# Reading a Designed Interface on Molybdenum Cofactor Guanylyltransferase

Our target is molybdenum cofactor guanylyltransferase from Alteromonas aestuariivivens.

Target sequence: MRQVKVAGVILAGGHSTRMGQDKTQMLVDGITLLERSRQCMLASSVNEVWIAGPQEGAHPDRRSGMGPAVVILDWLKSPLLNGFDYCVVMPVDMPLVSPQMLNYLIENAIRNKSACYFKHYFLPCVLPLSPTVNEVGEKLLSLENKLSIGRLLNLGPALELDPHPRDLNELINLNHPQDWDHFIGLREA

Starting binder: MVKYISKEDFERYAEEFRDAQEDGENPQMPMSYFLSAVEKNARDAGKKLSADEVDGAAYALMERVP

A model of the two together, with the target as the first chain:
């Protein structure tokens, strides 16, 4: 039985109207959000990392403007992920996610042969690369003209983990300018 | 019942947590704002919250929003 292979996909697309600029280039401790995300993935059990976004060297969204679940759905069927068994998905705007958190999700997904995510938060997540989930996801999108991440994660077997409060700081996401002010204040205290 | 925060403020943070989820956004910023407020109010009252007390507050907010 061959070794399980895990792909990593960083969601770096979409433009936040709330920020007005490409937040992938904003700095935390002297490192861009994009590079922090990449370093986190590379320090985890992920075997190869791709960037989903408009940046040079990244992979533009096939269907832009339809939300992150559609981006993920397109990646689940991407030829770039041929030969991989699972995909870890992480948005660029979560600067404190640790490799250990990603590994925890990965280990649980493999053990249970399922998707894995934290209740309430949904990202970061791990999904099996399954043609069946792709087919169901496309049908739902066609019929309902929308697809949420929570719906996508639960199209096949899924393990919903309770987030431990001590890990909640890792799930901070930076959507608005005031989030940045709050985030900086937390680090200086 | 969460110490060091009024019932009105607790419900406002719970609503912000729910609204983030309904907007398809990660609700951790509302959680972080809530915990900072609880911690500040405790400090203003001369108390330092233990890790378990902070965890309890976080669980209370998450349980309020099923």
């Amino acid at each position: 039985m061959r070794q399980v292979k895990v792909a990593g996909v960083i969601l770096a697309g979409g433009h936040s109207t709330r920020m007005g600029q490409d937040k992938t280039q904003m700095l935390v401790d002297g490192i861009t959000l994009l590079e922090r995300s990449r370093q986190c993935m590379l320090a985890s059990s992920v075997n190869e990392v791709w960037i989903a976004g408009p940046q040079e060297g990244a992979h533009p969204d096939r269907r832009s403007g339809m939300g992150p679940a559609v981006v993920i759905l397109d990646w689940l069927k991407s030829p770039l992920l041929n030969g991989f068994d699972y995909c870890v998905v992480m948005p660029v705007d979560m600067p404190l996610v640790s490799p250990q958190m990603l590994n925890y999700l990965i280990e649980n997904a493999i053990r249970n042969k399922s998707a894995c995510y934290f209740k309430h938060y949904f990202l970061p997540c791990v999904l099996p690369l399954s043609p069946t989930v792709n087919e169901v996801g496309e049908k739902l999108l066609s019929l309902e003209n929308k697809l949420s991440i929570g719906r996508l994660l639960n199209l096949g077997p899924a393990l919903e983990l309770d987030p431990h409060p001590r890990d909640l700081n890792e799930l901070i996401n930076l959507n608005h300018p005031q989030d940045w002010d709050h985030f900086i204040g937390l680090r200086e205290a | 019942m969460v110490k060091y925060i009024s019932k009105e403020d607790f419900e406002r943070y719970a609503e912000e947590f729910r609204d983030a989820q309904e907007d398809g956004e990660n609700p951790q910023m509302p959680m972080s704002y809530f915990l900072s407020a609880v911690e500040k109010n405790a400090r203003d009252a001369g108390k330092k919250l233990s890790a378990d007390e902070v965890d309890g507050a976080a669980y209370a907010l998450m349980e309020r929003v099923p």

Every structure and every binding outcome here is a computed estimate, and only experiments could confirm it.

1. We begin with F17Y + M31W + A58V, one change on each of the binder's three helices. In the presence of these changes, predicted binding to the target appears diminished, so the starting design remains the running best. Phe17 gains a hydroxyl, Met31 becomes a broad aromatic, and Ala58 grows slightly. Neither the starting design nor this variant has a reliably predicted pose, so we cannot say what any of these side chains touches, or which change matters.

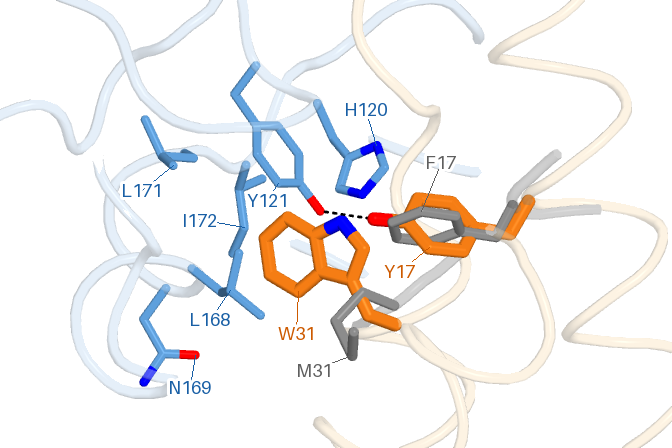
Binder changes F17Y and M31W near target residues His120, Tyr121, Leu168 and Ile172, with old side chains gray, new ones orange and the target's blue. Throughout, dashed lines are the polar contacts of just the one model drawn; the description keeps to bonds found in a majority of the models.

2. Next comes P27D + A58S, again on the starting design. After these changes, the predicted affinity for the target is lower, and the running best stays put. Pro27 opens helix 2 and becomes a charged aspartate; Ala58, on helix 3, becomes a small polar serine. The pose is again too uncertain to read contacts from, so the contacts offer no explanation.

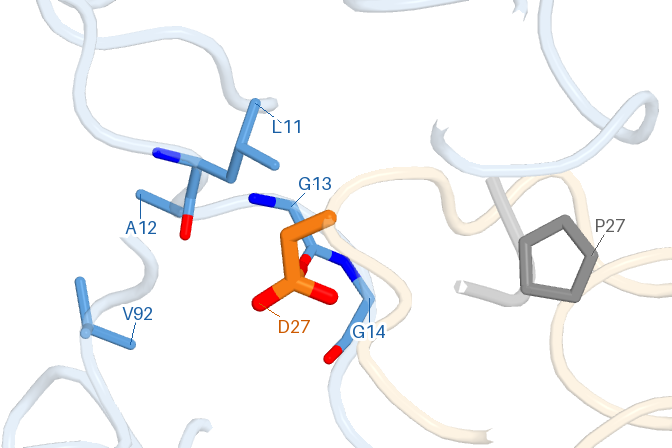
Binder change P27D near target residues Leu11, Ala12, Gly13, Gly14 and Val92, with the old binder laid onto the new pose.

3. Now Q21L + Q28S + A58V. Relative to the running best, this variant probably binds far better, by prediction, and it becomes the new running best. For the first time there is a confident pose to read. Binder Leu21, on helix 1, rests against target His120. Ser28, on helix 2, sits against Tyr121 and Ile172, and its side chain hydrogen-bonds to the backbone of Asn173. Val58, on helix 3, covers Pro165 and Leu168. A likely reason is that greasy side chains now meet greasy target surface at position 58, but the three changes arrive together and cannot be ranked.

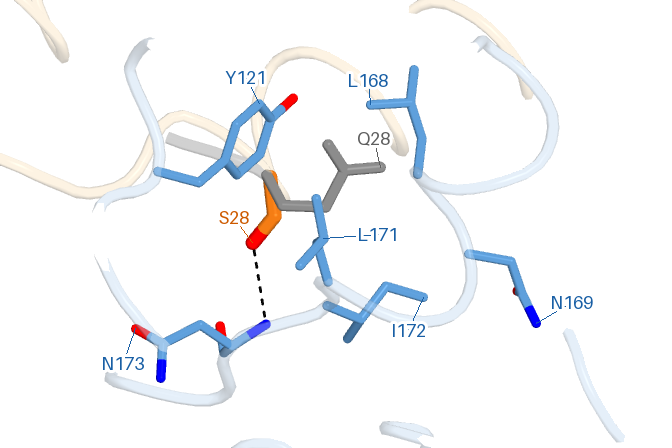
Binder change Q28S near target residues Tyr121, Leu168, Asn169, Leu171, Ile172 and Asn173.

4. On that design we try V58Y + V65I. In the presence of these changes, binding to the target appears diminished in the model, and the running best is kept. Tyr58 still covers Pro165 and Leu168, just as Val58 did. At the C-terminal loop, Ile65 makes only slight contact with His120, where Val65 had packed against it. Binder residues Met31 and Met62 also lose their contact with Leu168. Perhaps the bulkier tyrosine crowds its neighbors, though the contacts do not prove it.

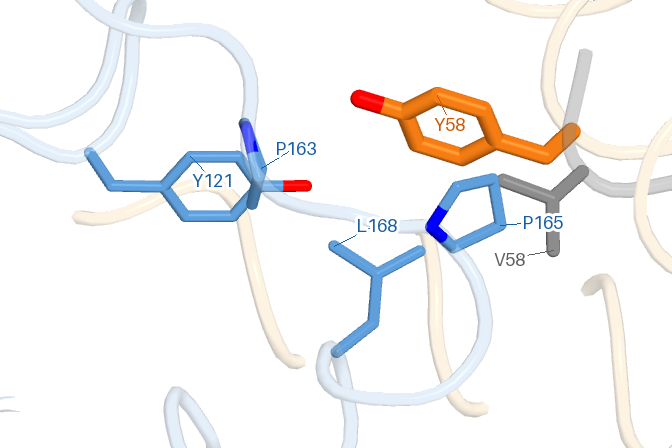
Binder change V58Y near target residues Tyr121, Pro163, Pro165 and Leu168.

5. The next variant is N26G + Y33H + D55E. After these changes, the predicted affinity is lower, and the running best does not move. Asn26, in the loop before helix 2, had packed against target Asn173; Gly26 offers only a backbone hydrogen bond to Asn175. Tyr33, on helix 2, had hydrogen-bonded to Asp179 and to the backbone of Gln178 while packing on His182. His33 holds none of that. Glu55, on helix 3, still touches Pro165. The lost tyrosine contacts are a plausible cause, but the changes are not separated.

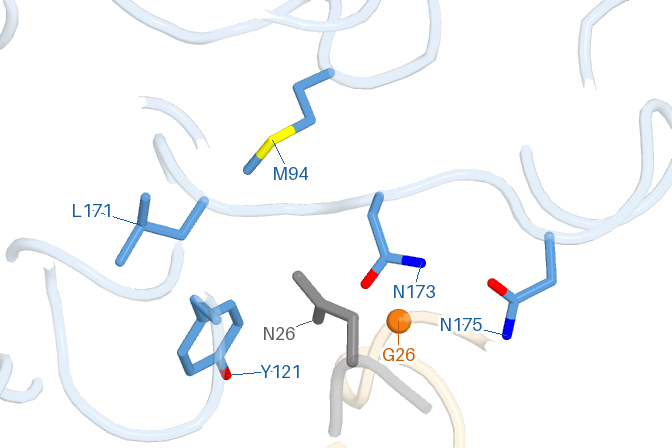
Binder change N26G near target residues Met94, Tyr121, Leu171, Asn173 and Asn175.

6. Here we have S28G + S32M + Y33R, all on helix 2. Relative to the running best, this variant probably binds worse, again by prediction, so it is set aside. Gly28 has no side chain to cover Tyr121 and Ile172, keeping just a backbone hydrogen bond to Asn173. Met32 trades Ser32's hydrogen bond to His182 for packing on Ile172 and Leu186. Arg33 forms a salt bridge with Asp179 and still packs on His182, but loses the bond to the Gln178 backbone. It seems that new charge and grease do not make up for the lost polar contacts.

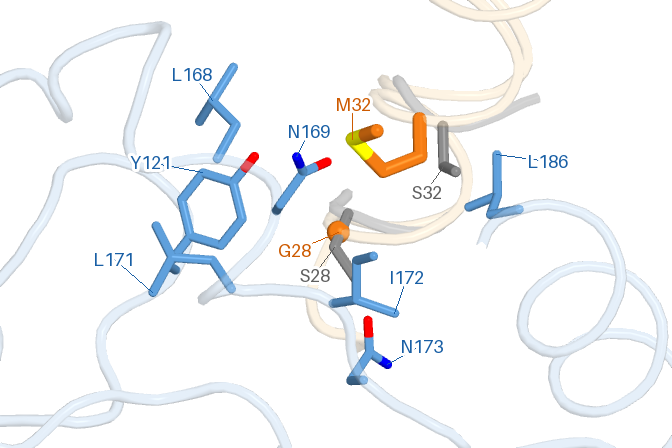
Binder changes S28G and S32M near target residues Tyr121, Leu168, Asn169, Leu171, Ile172, Asn173 and Leu186.

7. Two neighboring loop positions change next: E25L + N26A. In the presence of these changes, predicted binding appears strongly diminished, and the running best holds. Glu25 had no lasting contact with the target, while Asn26 packed against Asn173. The confident pose disappears, so there are no new contacts to compare. Alanine does remove the polar group of Asn26, which may contribute; the share owed to Leu25 is unknown.

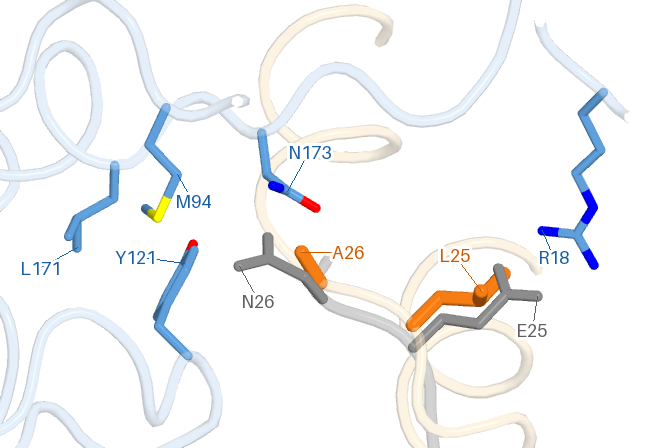
Binder changes N26A and E25L near target residues Arg18, Met94, Tyr121, Leu171 and Asn173, with the variant laid onto the earlier design's pose.

8. We return to the loop and helix 2 with E25F + M29I + S32A. After these changes, the predicted affinity is far lower, and the same design is carried forward. Met29 had packed against target Asp179 and His182, and Ser32 had hydrogen-bonded to His182. Ala32 cannot make that side-chain bond, which is one possible reason. With no trustworthy pose for the variant, the roles of Phe25 and Ile29 stay open.

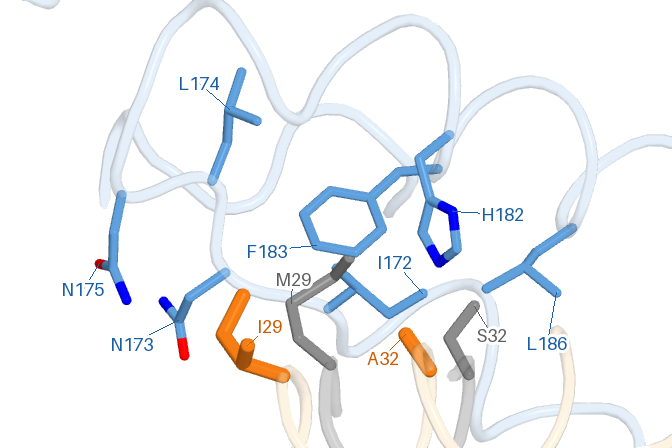
Binder changes M29I and S32A near target residues Ile172, Asn173, Leu174, Asn175, His182, Phe183 and Leu186.

9. This variant is L21R + P27N + P66Q. Relative to the running best, it probably binds worse in the prediction, and the running best stands. Arg21 keeps its place against His120 and even adds a hydrogen bond. Asn27, however, only grazes Asn173 and Asn175, where Pro27 had packed on His120 and Tyr121. At the C-terminus, Gln66 packs on Lys119 instead of offering it a backbone hydrogen bond. The whole binder shifts, and Ser28 leaves Ile172. Losing the proline's nonpolar contact may be part of it.

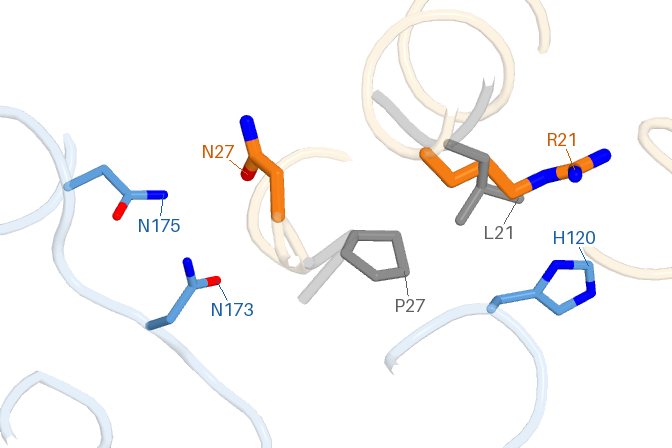
Binder changes P27N and L21R near target residues His120, Asn173 and Asn175, with the old binder laid onto the new pose.

10. Now Y33E + P66I. In the presence of these changes, modelled binding appears greatly diminished, and we keep the running best. Tyr33 had been bonded to Asp179 and the Gln178 backbone; Pro66 had given a backbone hydrogen bond to Lys119. The variant has no dependable pose. Still, a glutamate at position 33 would bring negative charge toward the negative Asp179, a likely source of repulsion. What Ile66 adds cannot be told.

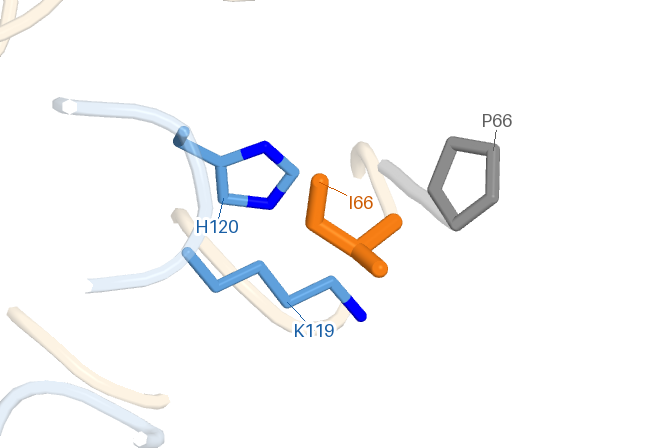
Binder change P66I near target residues Lys119 and His120, with the variant laid onto the earlier design's pose.

11. L21Y + S28I + Y33S follows. After these changes, the predicted affinity is much lower, so nothing is carried forward. Three contact positions change at once: Leu21 against His120, Ser28 beside Tyr121 and Ile172, and Tyr33 at Gln178, Asp179 and His182. Ser33 is too small to replace the tyrosine's broad packing, and Ile28 cannot form the serine's hydrogen bond. Either could matter, but the pose is no longer confident enough to tell.

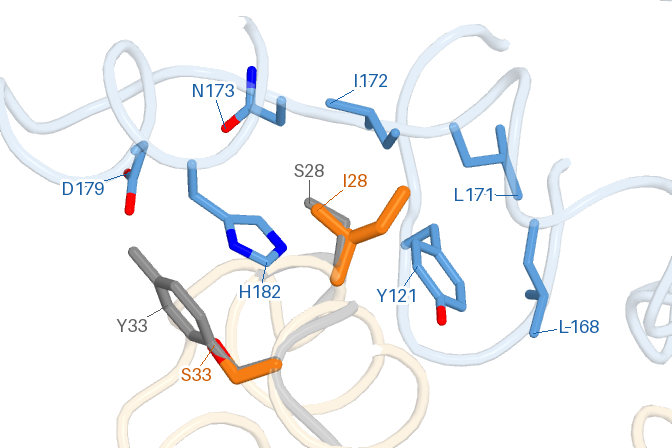
Binder changes S28I and Y33S near target residues Tyr121, Leu168, Leu171, Ile172, Asn173, Asp179 and His182, with the variant laid onto the earlier design's pose.

12. Consider L21F + E25Q + D55E. Relative to the running best, this variant probably binds far worse, by prediction, and the running best survives. Leu21 had packed on His120 and Asp55 on Pro165, while Glu25 had no steady partner on the target. These look like modest swaps: a larger nonpolar side chain, a lost charge, and a longer acid. The confident pose goes, and the earlier contacts do not explain so large a drop.

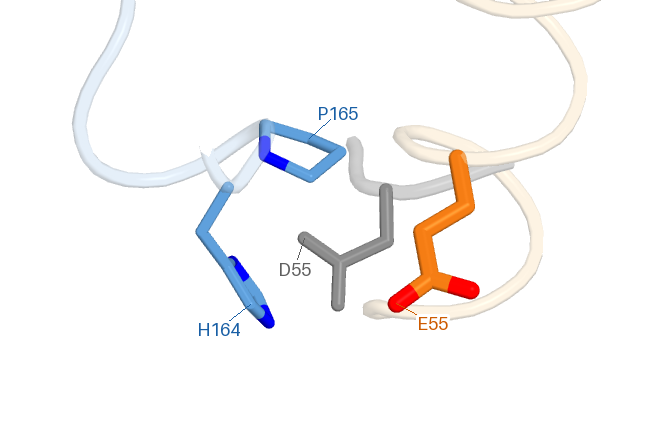
Binder change D55E near target residues His164 and Pro165.

13. Next, N26S + S28R. In the presence of these changes, predicted binding appears severely diminished, and the running best is retained. This one is instructive because the pose is readable. Arg28 reaches widely, packing on Met94, Tyr121, Leu171, Ile172 and Asn173 and hydrogen-bonding to the backbones of Tyr121, Leu123 and Leu171. Yet Ser26 only brushes His120 and Tyr121, Met62 leaves Leu168, and Pro66 loses its bond to Lys119. More contacts at one position evidently need not mean a better prediction; burying arginine's charge may be costly.

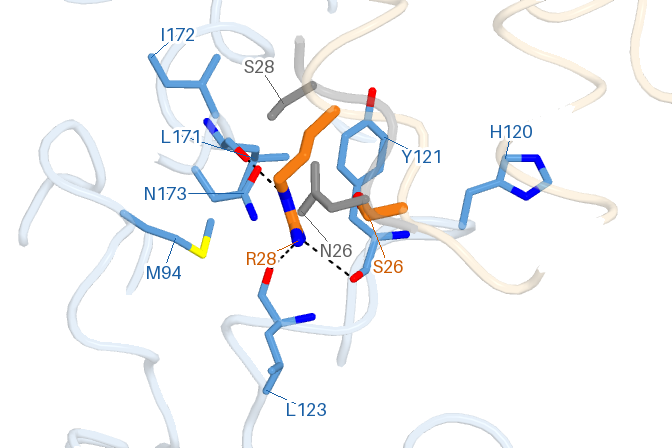
Binder changes S28R and N26S near target residues Met94, His120, Tyr121, Leu123, Leu171, Ile172 and Asn173.

14. P27R + M31R + M62L puts two positive charges on helix 2. After these changes, the predicted affinity is far lower, and the running best is unchanged. Pro27 had packed on His120 and Tyr121, Met31 on Leu168, and Met62 on Tyr121 and Leu168. Arginine suits a nonpolar neighbor like Leu168 poorly, a reasonable suspicion for position 31. No confident pose remains to test it, or to judge Leu62.

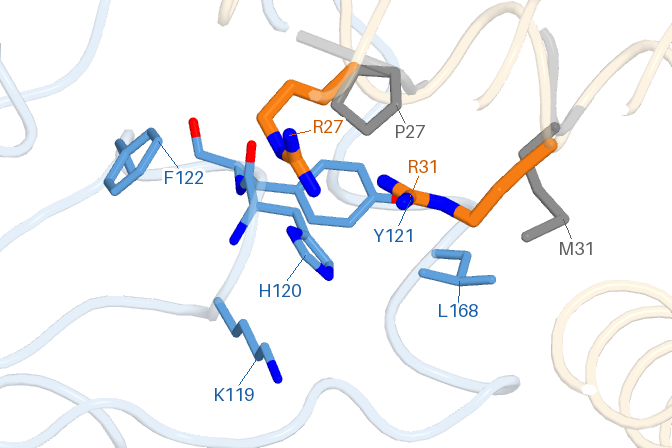
Binder changes P27R and M31R near target residues Lys119, His120, Tyr121, Phe122 and Leu168, with the variant laid onto the earlier design's pose.

15. We stay on helix 2 with S28M + M31A. Relative to the running best, this variant probably binds better, on the computed ranking, and becomes the new running best. Met28 gives up Ser28's hydrogen bond and packs on His120 and Leu171. Ala31 only lightly touches Leu168. Meanwhile Asn26 gains packing on Tyr121 and hydrogen bonds to Asn173 and the Leu171 backbone. One possible reading is that the smaller residue at 31 makes room while the larger one at 28 fills space, but the pair is never split.

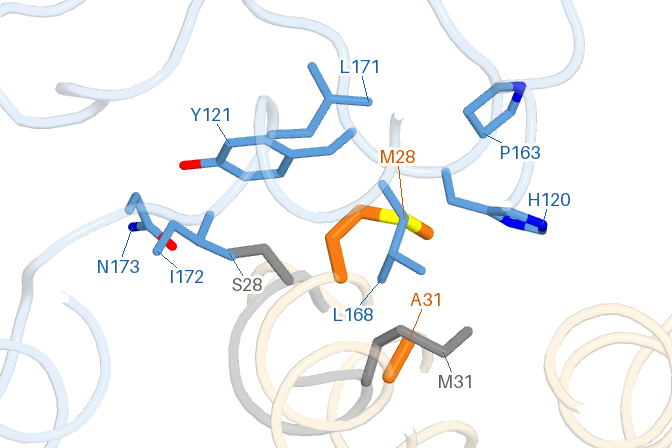
Binder changes S28M and M31A near target residues His120, Tyr121, Pro163, Leu168, Leu171, Ile172 and Asn173.

16. Finally, A51D + M62Y + E63D, all on helix 3. In the presence of these changes, predicted binding to the target appears enhanced, and this variant replaces the running best. Asp51 keeps Ala51's packing on Arg166 and adds a salt bridge, opposite charges meeting. Tyr62 packs on Pro163 and hydrogen-bonds to its backbone, where Met62 had no steady contact. Asp63, like Glu63, touches nothing lastingly. The first two changes offer the likelier reasons, though none is tested alone.

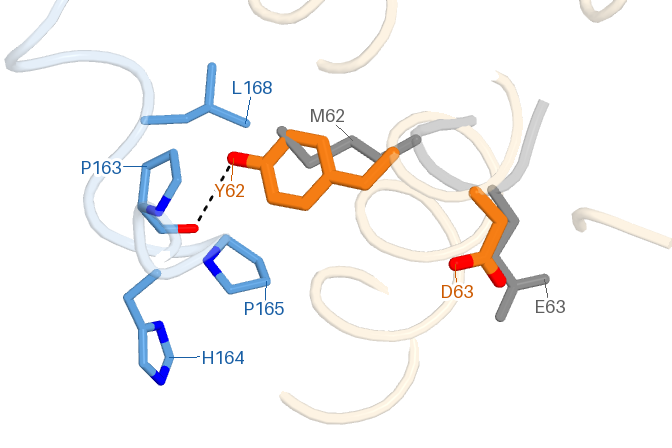
Binder changes M62Y and E63D near target residues Pro163, His164, Pro165 and Leu168.

That last variant is the overall best, predicted to bind far better than the starting design.

Final binder: MVKYISKEDFERYAEEFRDALEDGENPMMPASYFLSAVEKNARDAGKKLSDDEVDGAVYALYDRVP

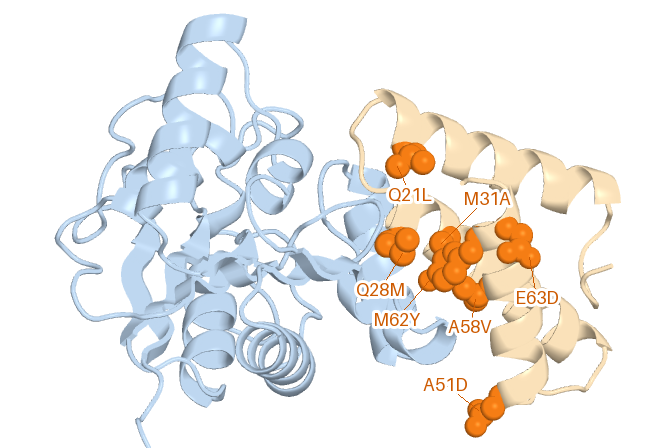
The whole final complex, with the target pale blue, the binder pale orange, and side chains that differ from the start as orange spheres.

So what does this target want from a binder? The predictions favor a mostly nonpolar contact surface with polar groups at a few definite places. On helix 2, Tyr33 is the polar anchor, reaching Gln178, Asp179 and His182; histidine, arginine, glutamate and serine there all appear in losing combinations. Ser32 adds hydrogen bonds to Asn169 and His182. Position 28 favors methionine in the final setting, but isoleucine and arginine both sit in losing variants, so neither grease nor reach is enough. Position 31 looks best small, beside Leu168. Just before the helix, Asn26 and Pro27 are worth keeping, since every replacement tried came with a worse prediction.

On helix 3, the predictions favor valine at 58 against Pro165 and Leu168, tyrosine at 62 against Pro163, and acids at 51 and 55 near Arg166. On helix 1, leucine at 21 suits His120. Avoid acid facing Asp179, arginine at 27, 28 or 31, and casual changes at Glu25, whose replacements fared badly for reasons the contacts do not show. Most of these changes were tried in company, so treat each lesson as a lead to test singly.